The starting design was a 118-residue nanobody (VHH) directed at an NYN domain-containing protein from the Microgenomates group.

Target sequence: MKLTRDQVKQVAKEEFHLNLKGQTAVFIDAANLELSAKDLGFKVDYKNLSEWLNNQVKIVFLGFYTARFDTKEHDGFLTLLKRTGYKLITKHLKLIKNRKDGGHLRKANFDVEIAVDVIKRLDVFDNCILFSGDSDFHYLINELKRVGKTVVVASLKYHVAKELVESSDFYLDLRKIRSKIQRSEKKA

Starting nanobody: QVQLVESGGGLVQPGGSLRLSCAASGFDFDSSLMIWVRQAPGKGPEWIAYIWGEYKGLPDDSTKGRFTISRDNAKNTLYLQMTSLKPEDTALYYCARRAVTGGGPEYRGPGTQVTVSS

Co-folded model of the target and the binder:
């Protein structure tokens, strides 16, 4: 008996679960995650993300790495994140246009800050969830595995570096958790 | 048996330089998380530098630009190059092998005194 197209879709929809024992540190590169969500056509609800993560793992660190802009709206967003339980790591991103040949916009890069925060906490977590597809983390992932940590890379498959997927213990495709972390859409 | 022995401390004038050494034995030095910690009188210990694999640096900004951590794996020796020393850098400086798992062993040396005074 052949299943219909709708029956195959229903059978294939299993809830995704992380089966991680012990304590988990989570490191979120906001720009990377938000770019991936945008390309999938959704916006992240960070309260939903925090709730989903807390239901999946025992969190001992939930770091959120983001550029800081001096606006009322952004300050309100950061305040909400703090109240939700995120540890904020920020950099002020200034566009300086004092040169006549045009200023070069410096993007906030958090590779060093994330690595430092990982190294400072090596003795308190068993698992690391990294929300980034940046290949610069390949070496960090290998070092974490060498000392017995479990590493999950959370990203969008088409934007994640091949080396990162190959180095990690588990790859979490954001499509699998979209329904749990996206903002609710307004009814038409 | 694990041993860590620091040397190179002493009395130096403000603006001076010192190079601290930490001789290590009894463990896999190359693959360990090695750190420098300082403790001033009446204060808690302060993590001032780390080296782990190819990662090295200072975990905060208090000594940024003035201190440099390095190591020589062939000699099993950790270094801290200190420049532009200030009176507030006066402390007992230790090297340590930090635990990388919960409940894992941590080792540190007896320390070397750095005193920055006119």
């Amino acid at each position: 008996m052949k299943l219909t197209r709708d029956q195959v879709k229903q059978v294939a929809k299993e809830e995704f679960h992380l089966n991680l024992k012990g304590q988990t540190a989570v490191f979120i590169d906001a720009a990377n995650l938000e770019l991936s969500a945008k390309d999938l056509g959704f916006k992240v609800d960070y309260k939903n993300l925090s709730e989903w993560l807390n239901n999946q793992v025992k969190i001992v660190f939930l770091g959120f790495y983001t550029a800081r802009f001096d606006t009322k709206e952004h300050d309100g967003f950061l305040t909400l994140l703090k109240r939700t339980g995120y540890k904020l790591i920020t950099k002020h991103l200034k566009l300086i246009k004092n040169r006549k040949d045009g200023g070069h916009l410096r993007k906030a890069n958090f590779d060093v800050e994330i690595a430092v925060d990982v190294i400072k906490r090596l003795d308190v977590f068993d698992n690391c969830i990294l929300f980034s597809g940046d290949s610069d983390f390949h070496y960090l992932i290998n070092e974490l595995k060498r000392v017995g940590k479990t590493v999950v890379v959370a990203s969008l498959k088409y934007h994640v570096a091949k080396e990162l997927v190959e180095s990690s213990d588990f790859y979490l495709d954001l499509r699998k958790i979209r329904s749990k972390i996206q903002r609710s859409e307004k009814k038409a | 048996q694990v041993q860590l022995v620091e040397s190179g401390g002493g009395l130096v004038q403000p603006g001076g330089s010192l190079r601290l050494s930490c001789a290590a034995s009894g463990f896999d030095f190359d693959s360990s998380l090695m750190i420098w910690v300082r403790q001033a009188p009446g204060k808690g210990p302060e993590w001032i530098a780390y080296i782990w694999g190819e990662y090295k640096g200072l975990p905060d900004d208090s000594t940024k630009g003035r201190f440099t951590i390095s190591r020589d794996n062939a000699k099993n020796t950790l270094y801290l190059q200190m420049t532009s020393l200030k009176p507030e850098d006066t402390a007992l400086y230790y090297c340590a092998r930090r635990a990388v798992t919960g409940g894992g062993p941590e080792y540190r040396g007896p320390g070397t005194q750095v005193t920055v005074s006119s």

All structures and shifts in binding described here were computed, and none was checked by experiment. Residues are numbered sequentially along each chain, without an antibody numbering scheme.

The nanobody sat across a largely hydrophobic, helical face of the target. From CDR2, W52 lay against the target's I119, L122, E143, L144 and V147, while Y55 covered A115, I119, Y139 and L140. The binder's L33 and Y50 also met I119, and its W47 and P59 rested on K120. CDR3 reached the adjoining target loops, where its R98 formed a salt bridge with D123.

## Y50R/A99V

As a result of Y50R/A99V, much of the predicted affinity was lost. Y50 in CDR2 had covered the target's V116 and I119, whereas A99 in CDR3 only grazed D123. The variant could not be placed reliably. A charge against aliphatic side chains was a plausible cause, though neither change was tested alone.

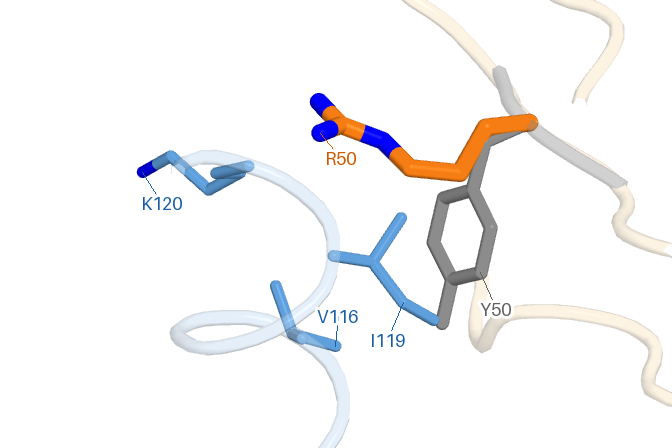
Y50R overlaid on the earlier pose near target V116, I119 and K120, with the old side chain gray, the new one orange and target residues blue. Dashes in these pictures mark polar contacts in a single prediction; the discussion ignores those that don't recur across predictions.

## L33M/V100W

In this binder, L33M/V100W sharply reduced modelled binding. L33 in CDR1 had touched the target's I119, and V100 in CDR3 had fitted against L122 and V147, with a backbone hydrogen bond to K149. No dependable complex emerged. Tryptophan may have been too bulky, or flexible methionine a poor substitute for branched leucine.

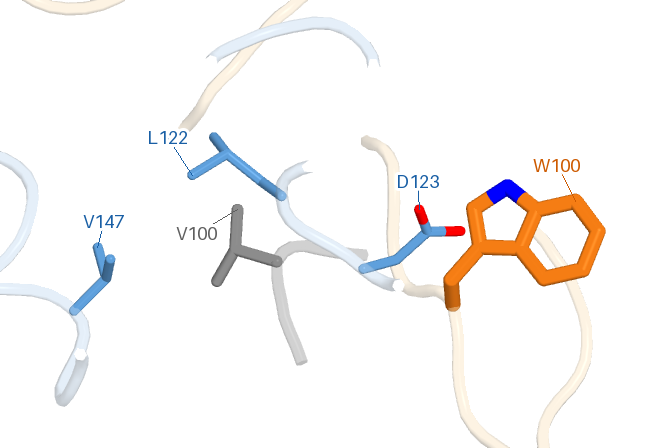
V100W overlaid on the earlier pose beside target L122, D123 and V147.

## W52R

The W52R form was predicted to grip the target far less tightly. The indole had spanned the target's I119, L122, E143, L144 and V147, and without it the binding position became uncertain. Arginine probably could not replace that broad nonpolar surface, even with acidic E143 available as a partner.

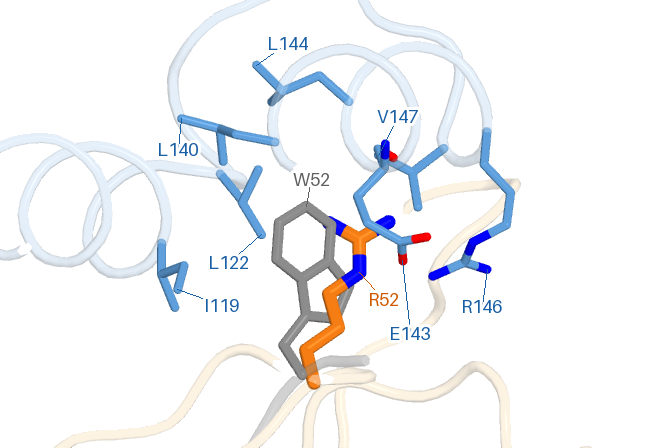
W52R superimposed on the earlier pose among target I119, L122, E143, L144 and V147.

## Y55L/V100I

The Y55L/V100I substitutions greatly reduced computed affinity. Y55 had combined ring packing with a hydrogen bond to the backbone of target L140, and V100 had adjoined target L122 and V147. With no trustworthy structure, the cause remained open, although removing the ring was chemically more drastic than adding a carbon to valine.

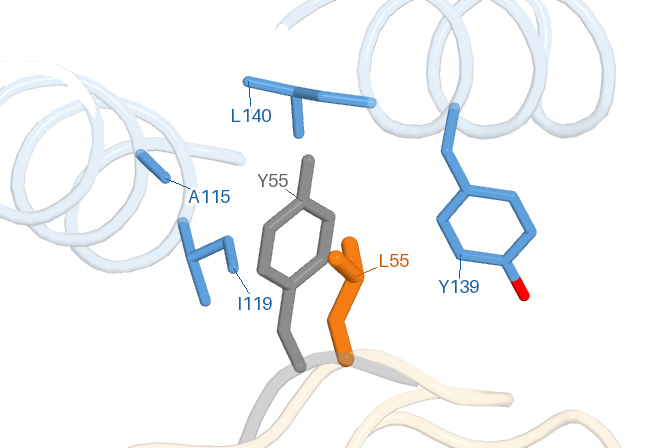
Y55L with target A115, I119, Y139 and L140.

## Y55M/T101D

Y55M/T101D was flagged by the prediction as probably far looser than the running best, still the starting design. No settled arrangement was found. Methionine lacked the ring that had lain between the target's I119 and Y139. T101 had only skimmed the target, but an aspartate there might have been repelled by target D123.

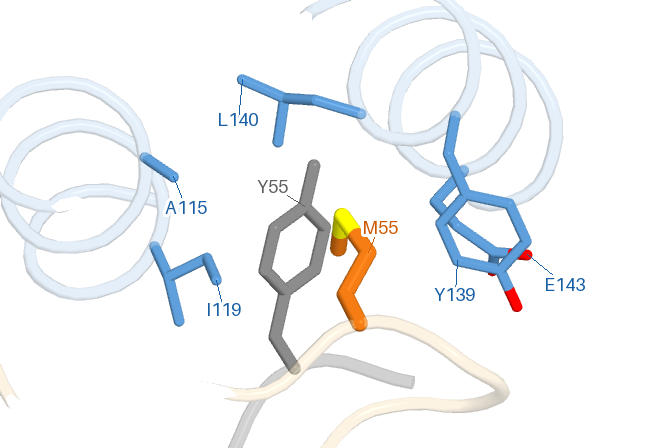
Y55M with target A115, I119, Y139, L140 and E143.

## E54R

As a result of E54R, predicted affinity was gained, and this variant became the running best. Both residues leaned on the target's Y139 from CDR2, although the arginine model lacked the earlier backbone hydrogen bond to it. The contacts therefore did not explain the gain. A positive charge may simply have suited a target helix carrying E143 better than a negative one.

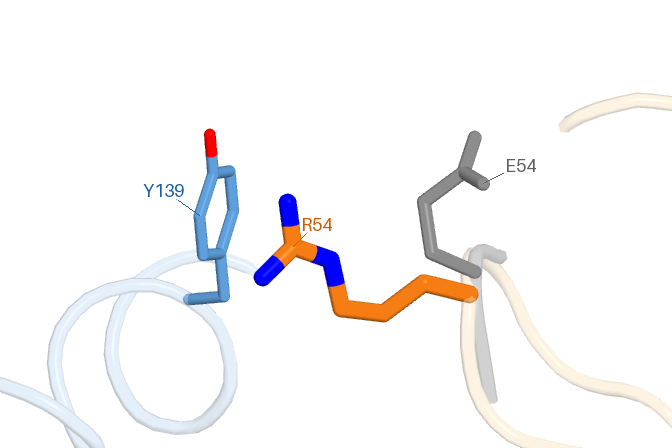
E54R beside target Y139.

## W52M/Y55F

In the binder carrying R54, W52M/Y55F severely reduced predicted binding. Methionine offered less surface than the indole that had covered target I119, L122 and V147, and phenylalanine lacked the hydroxyl for bonding to the target's L140 backbone. The variant found no convincing placement. Given W52R, losing tryptophan was a likely contributor.

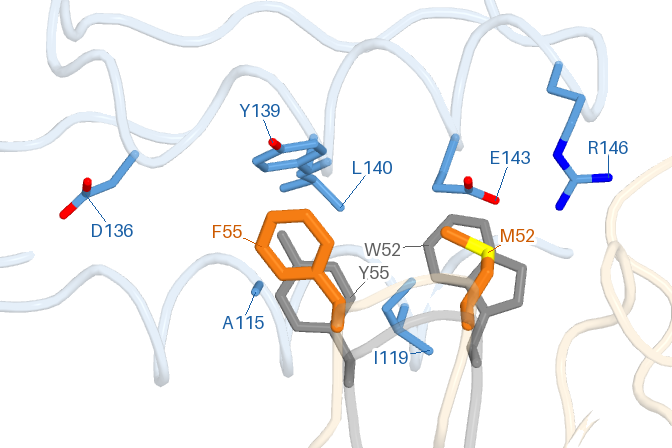
W52M/Y55F with target A115, I119, Y139, L140 and E143.

## S31G/A99K

The S31G/A99K form was expected to grip the target more tightly, and both changes were carried forward with R54. K99 lay against the target's D123, which alanine had scarcely reached. In CDR1, G31 gave up a backbone hydrogen bond to target R146 and merely brushed V147.

The binder's T101 also gained hydrogen bonds to the backbones of target L122 and D123, while V100 lost its bond to target K149. A longer, positive side chain beside an aspartate plausibly helped, but glycine's share could not be separated.

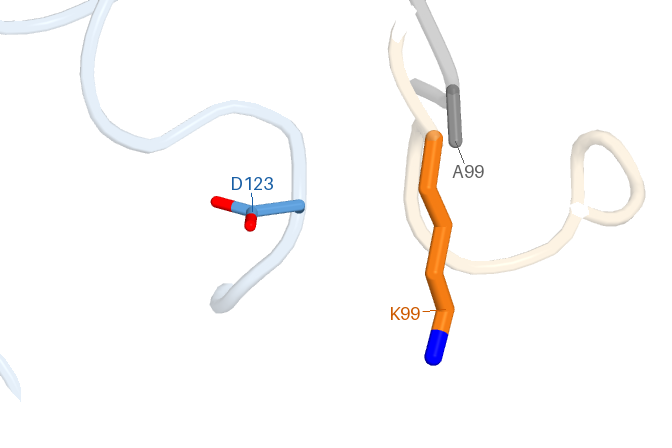
A99K beside target D123.

## Y55H/V100I

The Y55H/V100I substitutions cut modelled affinity steeply and left the complex poorly defined. Histidine's smaller, more polar ring may have covered the target's A115, I119, Y139 and L140 less well than tyrosine. However, isoleucine again replaced the valine facing target L122 and V147, so crowding there remained possible.

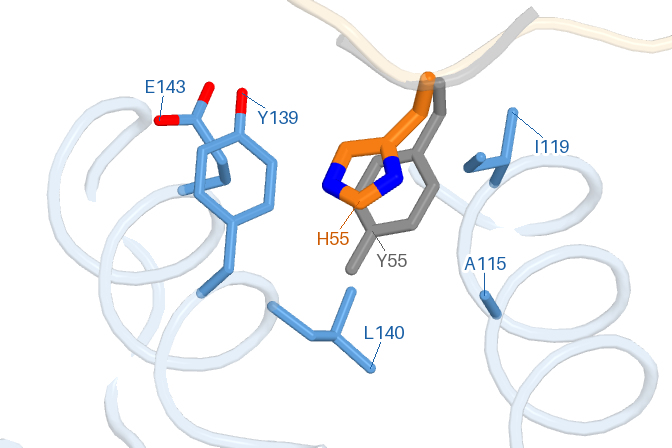
Y55H overlaid on the earlier pose near target A115, I119, Y139 and L140.

## R98K/G102R

R98K/G102R was computed to be probably tighter than the running best, and took its place. K98 preserved the salt bridge to the target's D123. Whereas G102 had made no lasting contact, R102 lay along target Q23 and V124 and formed a salt bridge with D126. The binder's T101 lost its recent hydrogen bonds, and V100 recovered its bond to target K149. Extending CDR3 onto fresh, acidic surface seemed the likelier benefit, though the changes were not isolated.

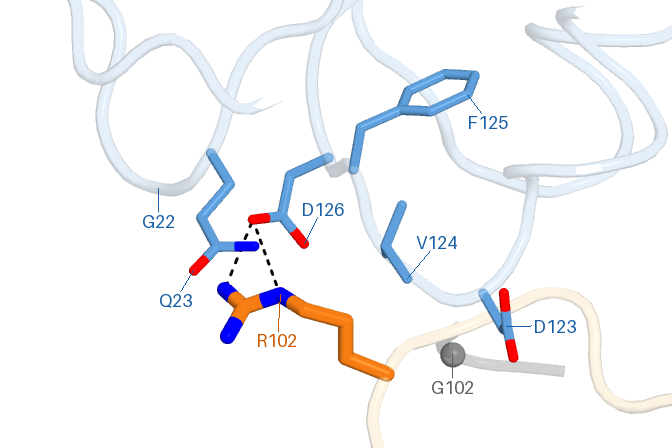
G102R near target Q23, V124 and D126, with the old binder overlaid on the new pose.

## Y50F/Y55L

With Y50F/Y55L, predicted affinity was lost. F50 kept tyrosine's contact with the target's I119 and added V116. L55 still met target Y139 and L140 but no longer reached A115 or I119, suggesting that leucine was too short to bridge the patch.

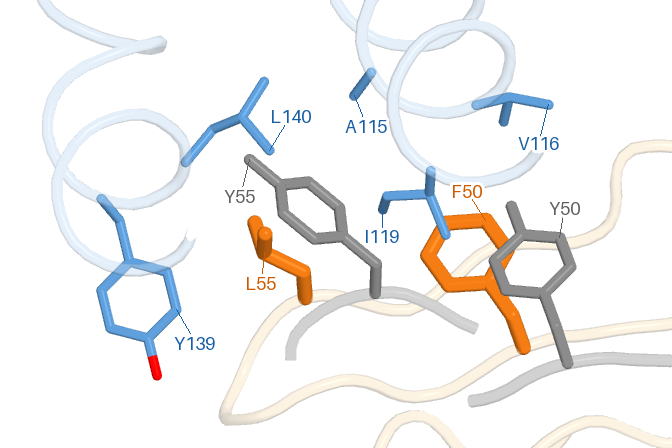
Y50F/Y55L with target A115, V116, I119, Y139 and L140.

## R54W/R102H

In this binder, R54W/R102H reduced computed binding. W54 retained arginine's packing and backbone hydrogen bond with target Y139. H102 exchanged the contacts with target Q23, V124 and D126 for a bond between its backbone and that of D123. This pointed toward position 102, although lost charge at 54 could also have mattered.

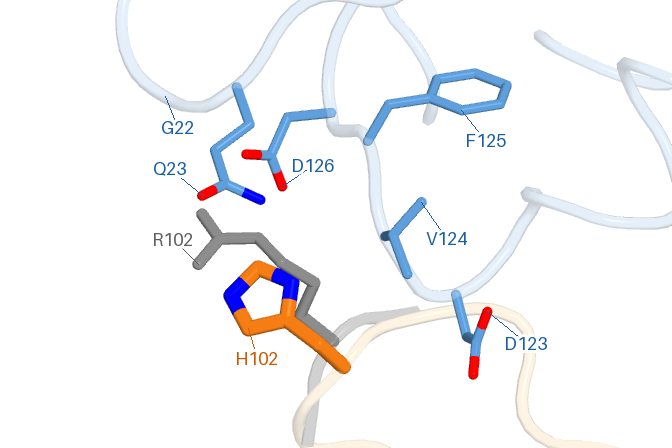
R102H beside target Q23, D123, V124 and D126.

## T101R

The T101R form was predicted to grip the target about as tightly as the running best, and was not kept. Threonine had made glancing contact with target L122, D123, V147 and K149, and arginine did likewise with all but V147. It formed no salt bridge, suggesting that extra positive charge offered little without a well-placed partner.

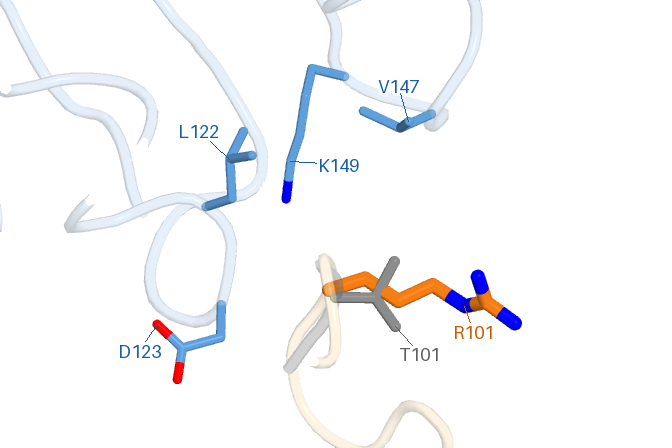
T101R with target L122, D123, V147 and K149.

## W52N/K99Y

The W52N/K99Y substitutions drastically lowered expected affinity, leaving no reliable bound structure. Small, polar asparagine was unlikely to cover target I119, L122, L144 and V147 as tryptophan had. Tyrosine also removed the positive charge next to target D123, which may have compounded the loss.

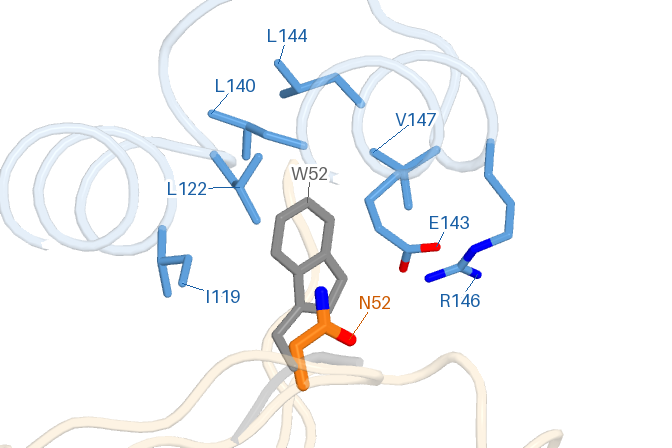
W52N superimposed on the earlier pose among target I119, L122, E143, L144 and V147.

## Y55L/V100Y

Y55L/V100Y was flagged in the modelling as probably looser than the running best. L55 again lost the target's A115 and I119, while Y100 preserved valine's contacts with L122, V147 and K149.

Elsewhere, the binder's P59 gained contact with target V116, and K98 engaged target K120. The binder's D60 lost its salt bridge to K120, and R102 left target Q23 and V124. Either change could have caused this apparent reseating.

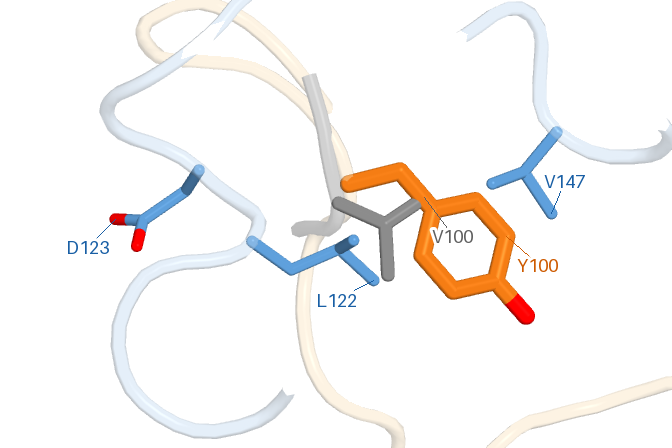
V100Y beside target L122, D123 and V147.

## G53I

As a result of G53I, modelled affinity fell. Isoleucine pressed against the target's Y139 and E143, which this CDR2 glycine had hardly touched. In exchange, W47 lost contact with target I119, W52 with target L144, and R54 lost its backbone bond to Y139. The added bulk probably displaced its neighbours from a better fit.

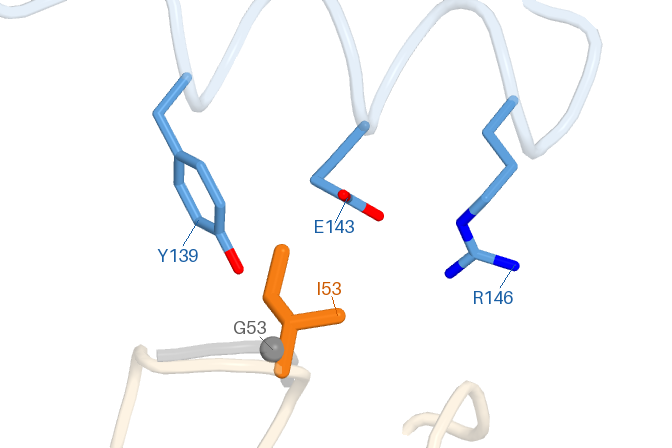
G53I with target Y139, E143 and R146.

## L33R

In this binder, L33R heavily reduced predicted binding. Leucine had rested on the target's I119, and the arginine variant could not be positioned with any certainty. A long, charged side chain was probably costly to bury on this nonpolar patch.

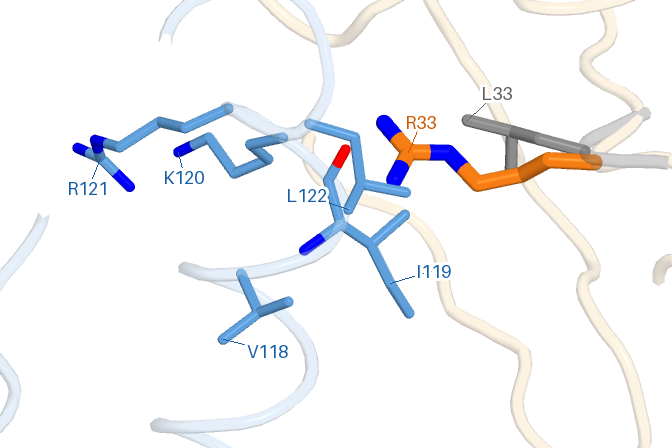
L33R overlaid on the earlier pose near target I119, K120, R121 and L122.

## The resulting design

The best design overall was S31G/E54R/R98K/A99K/G102R. It was predicted to bind far better than the start, with a confidently modelled interface in which G31 made the backbone hydrogen bond to target R146 originally made by serine.

Final nanobody: QVQLVESGGGLVQPGGSLRLSCAASGFDFDGSLMIWVRQAPGKGPEWIAYIWGRYKGLPDDSTKGRFTISRDNAKNTLYLQMTSLKPEDTALYYCARKKVTRGGPEYRGPGTQVTVSS

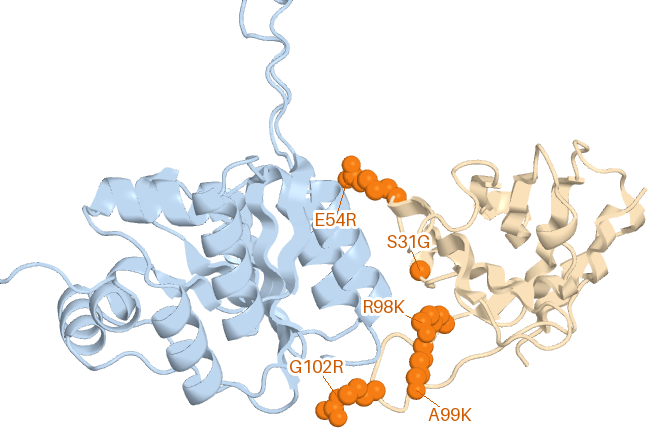
The whole final complex, with the target pale blue, the binder pale orange and side chains that differ from the start as orange spheres.

The predictions favored a nonpolar core around the target's I119, built from the binder's L33, Y50, W52 and Y55. Single changes supported leucine at 33 and tryptophan at 52. The case for a ring at 50, tyrosine at 55 and compact valine at 100 rested on paired changes, although every variant that replaced one of them fared worse.

Around that core, the predictions favored basic binder residues: K98 and K99 at target D123, R102 reaching D126, and R54 beside Y139. Added charge at 101 made no evident difference. They argued against charged or small polar residues in the core, smaller side chains at 52 or 55, and bulk in place of G53.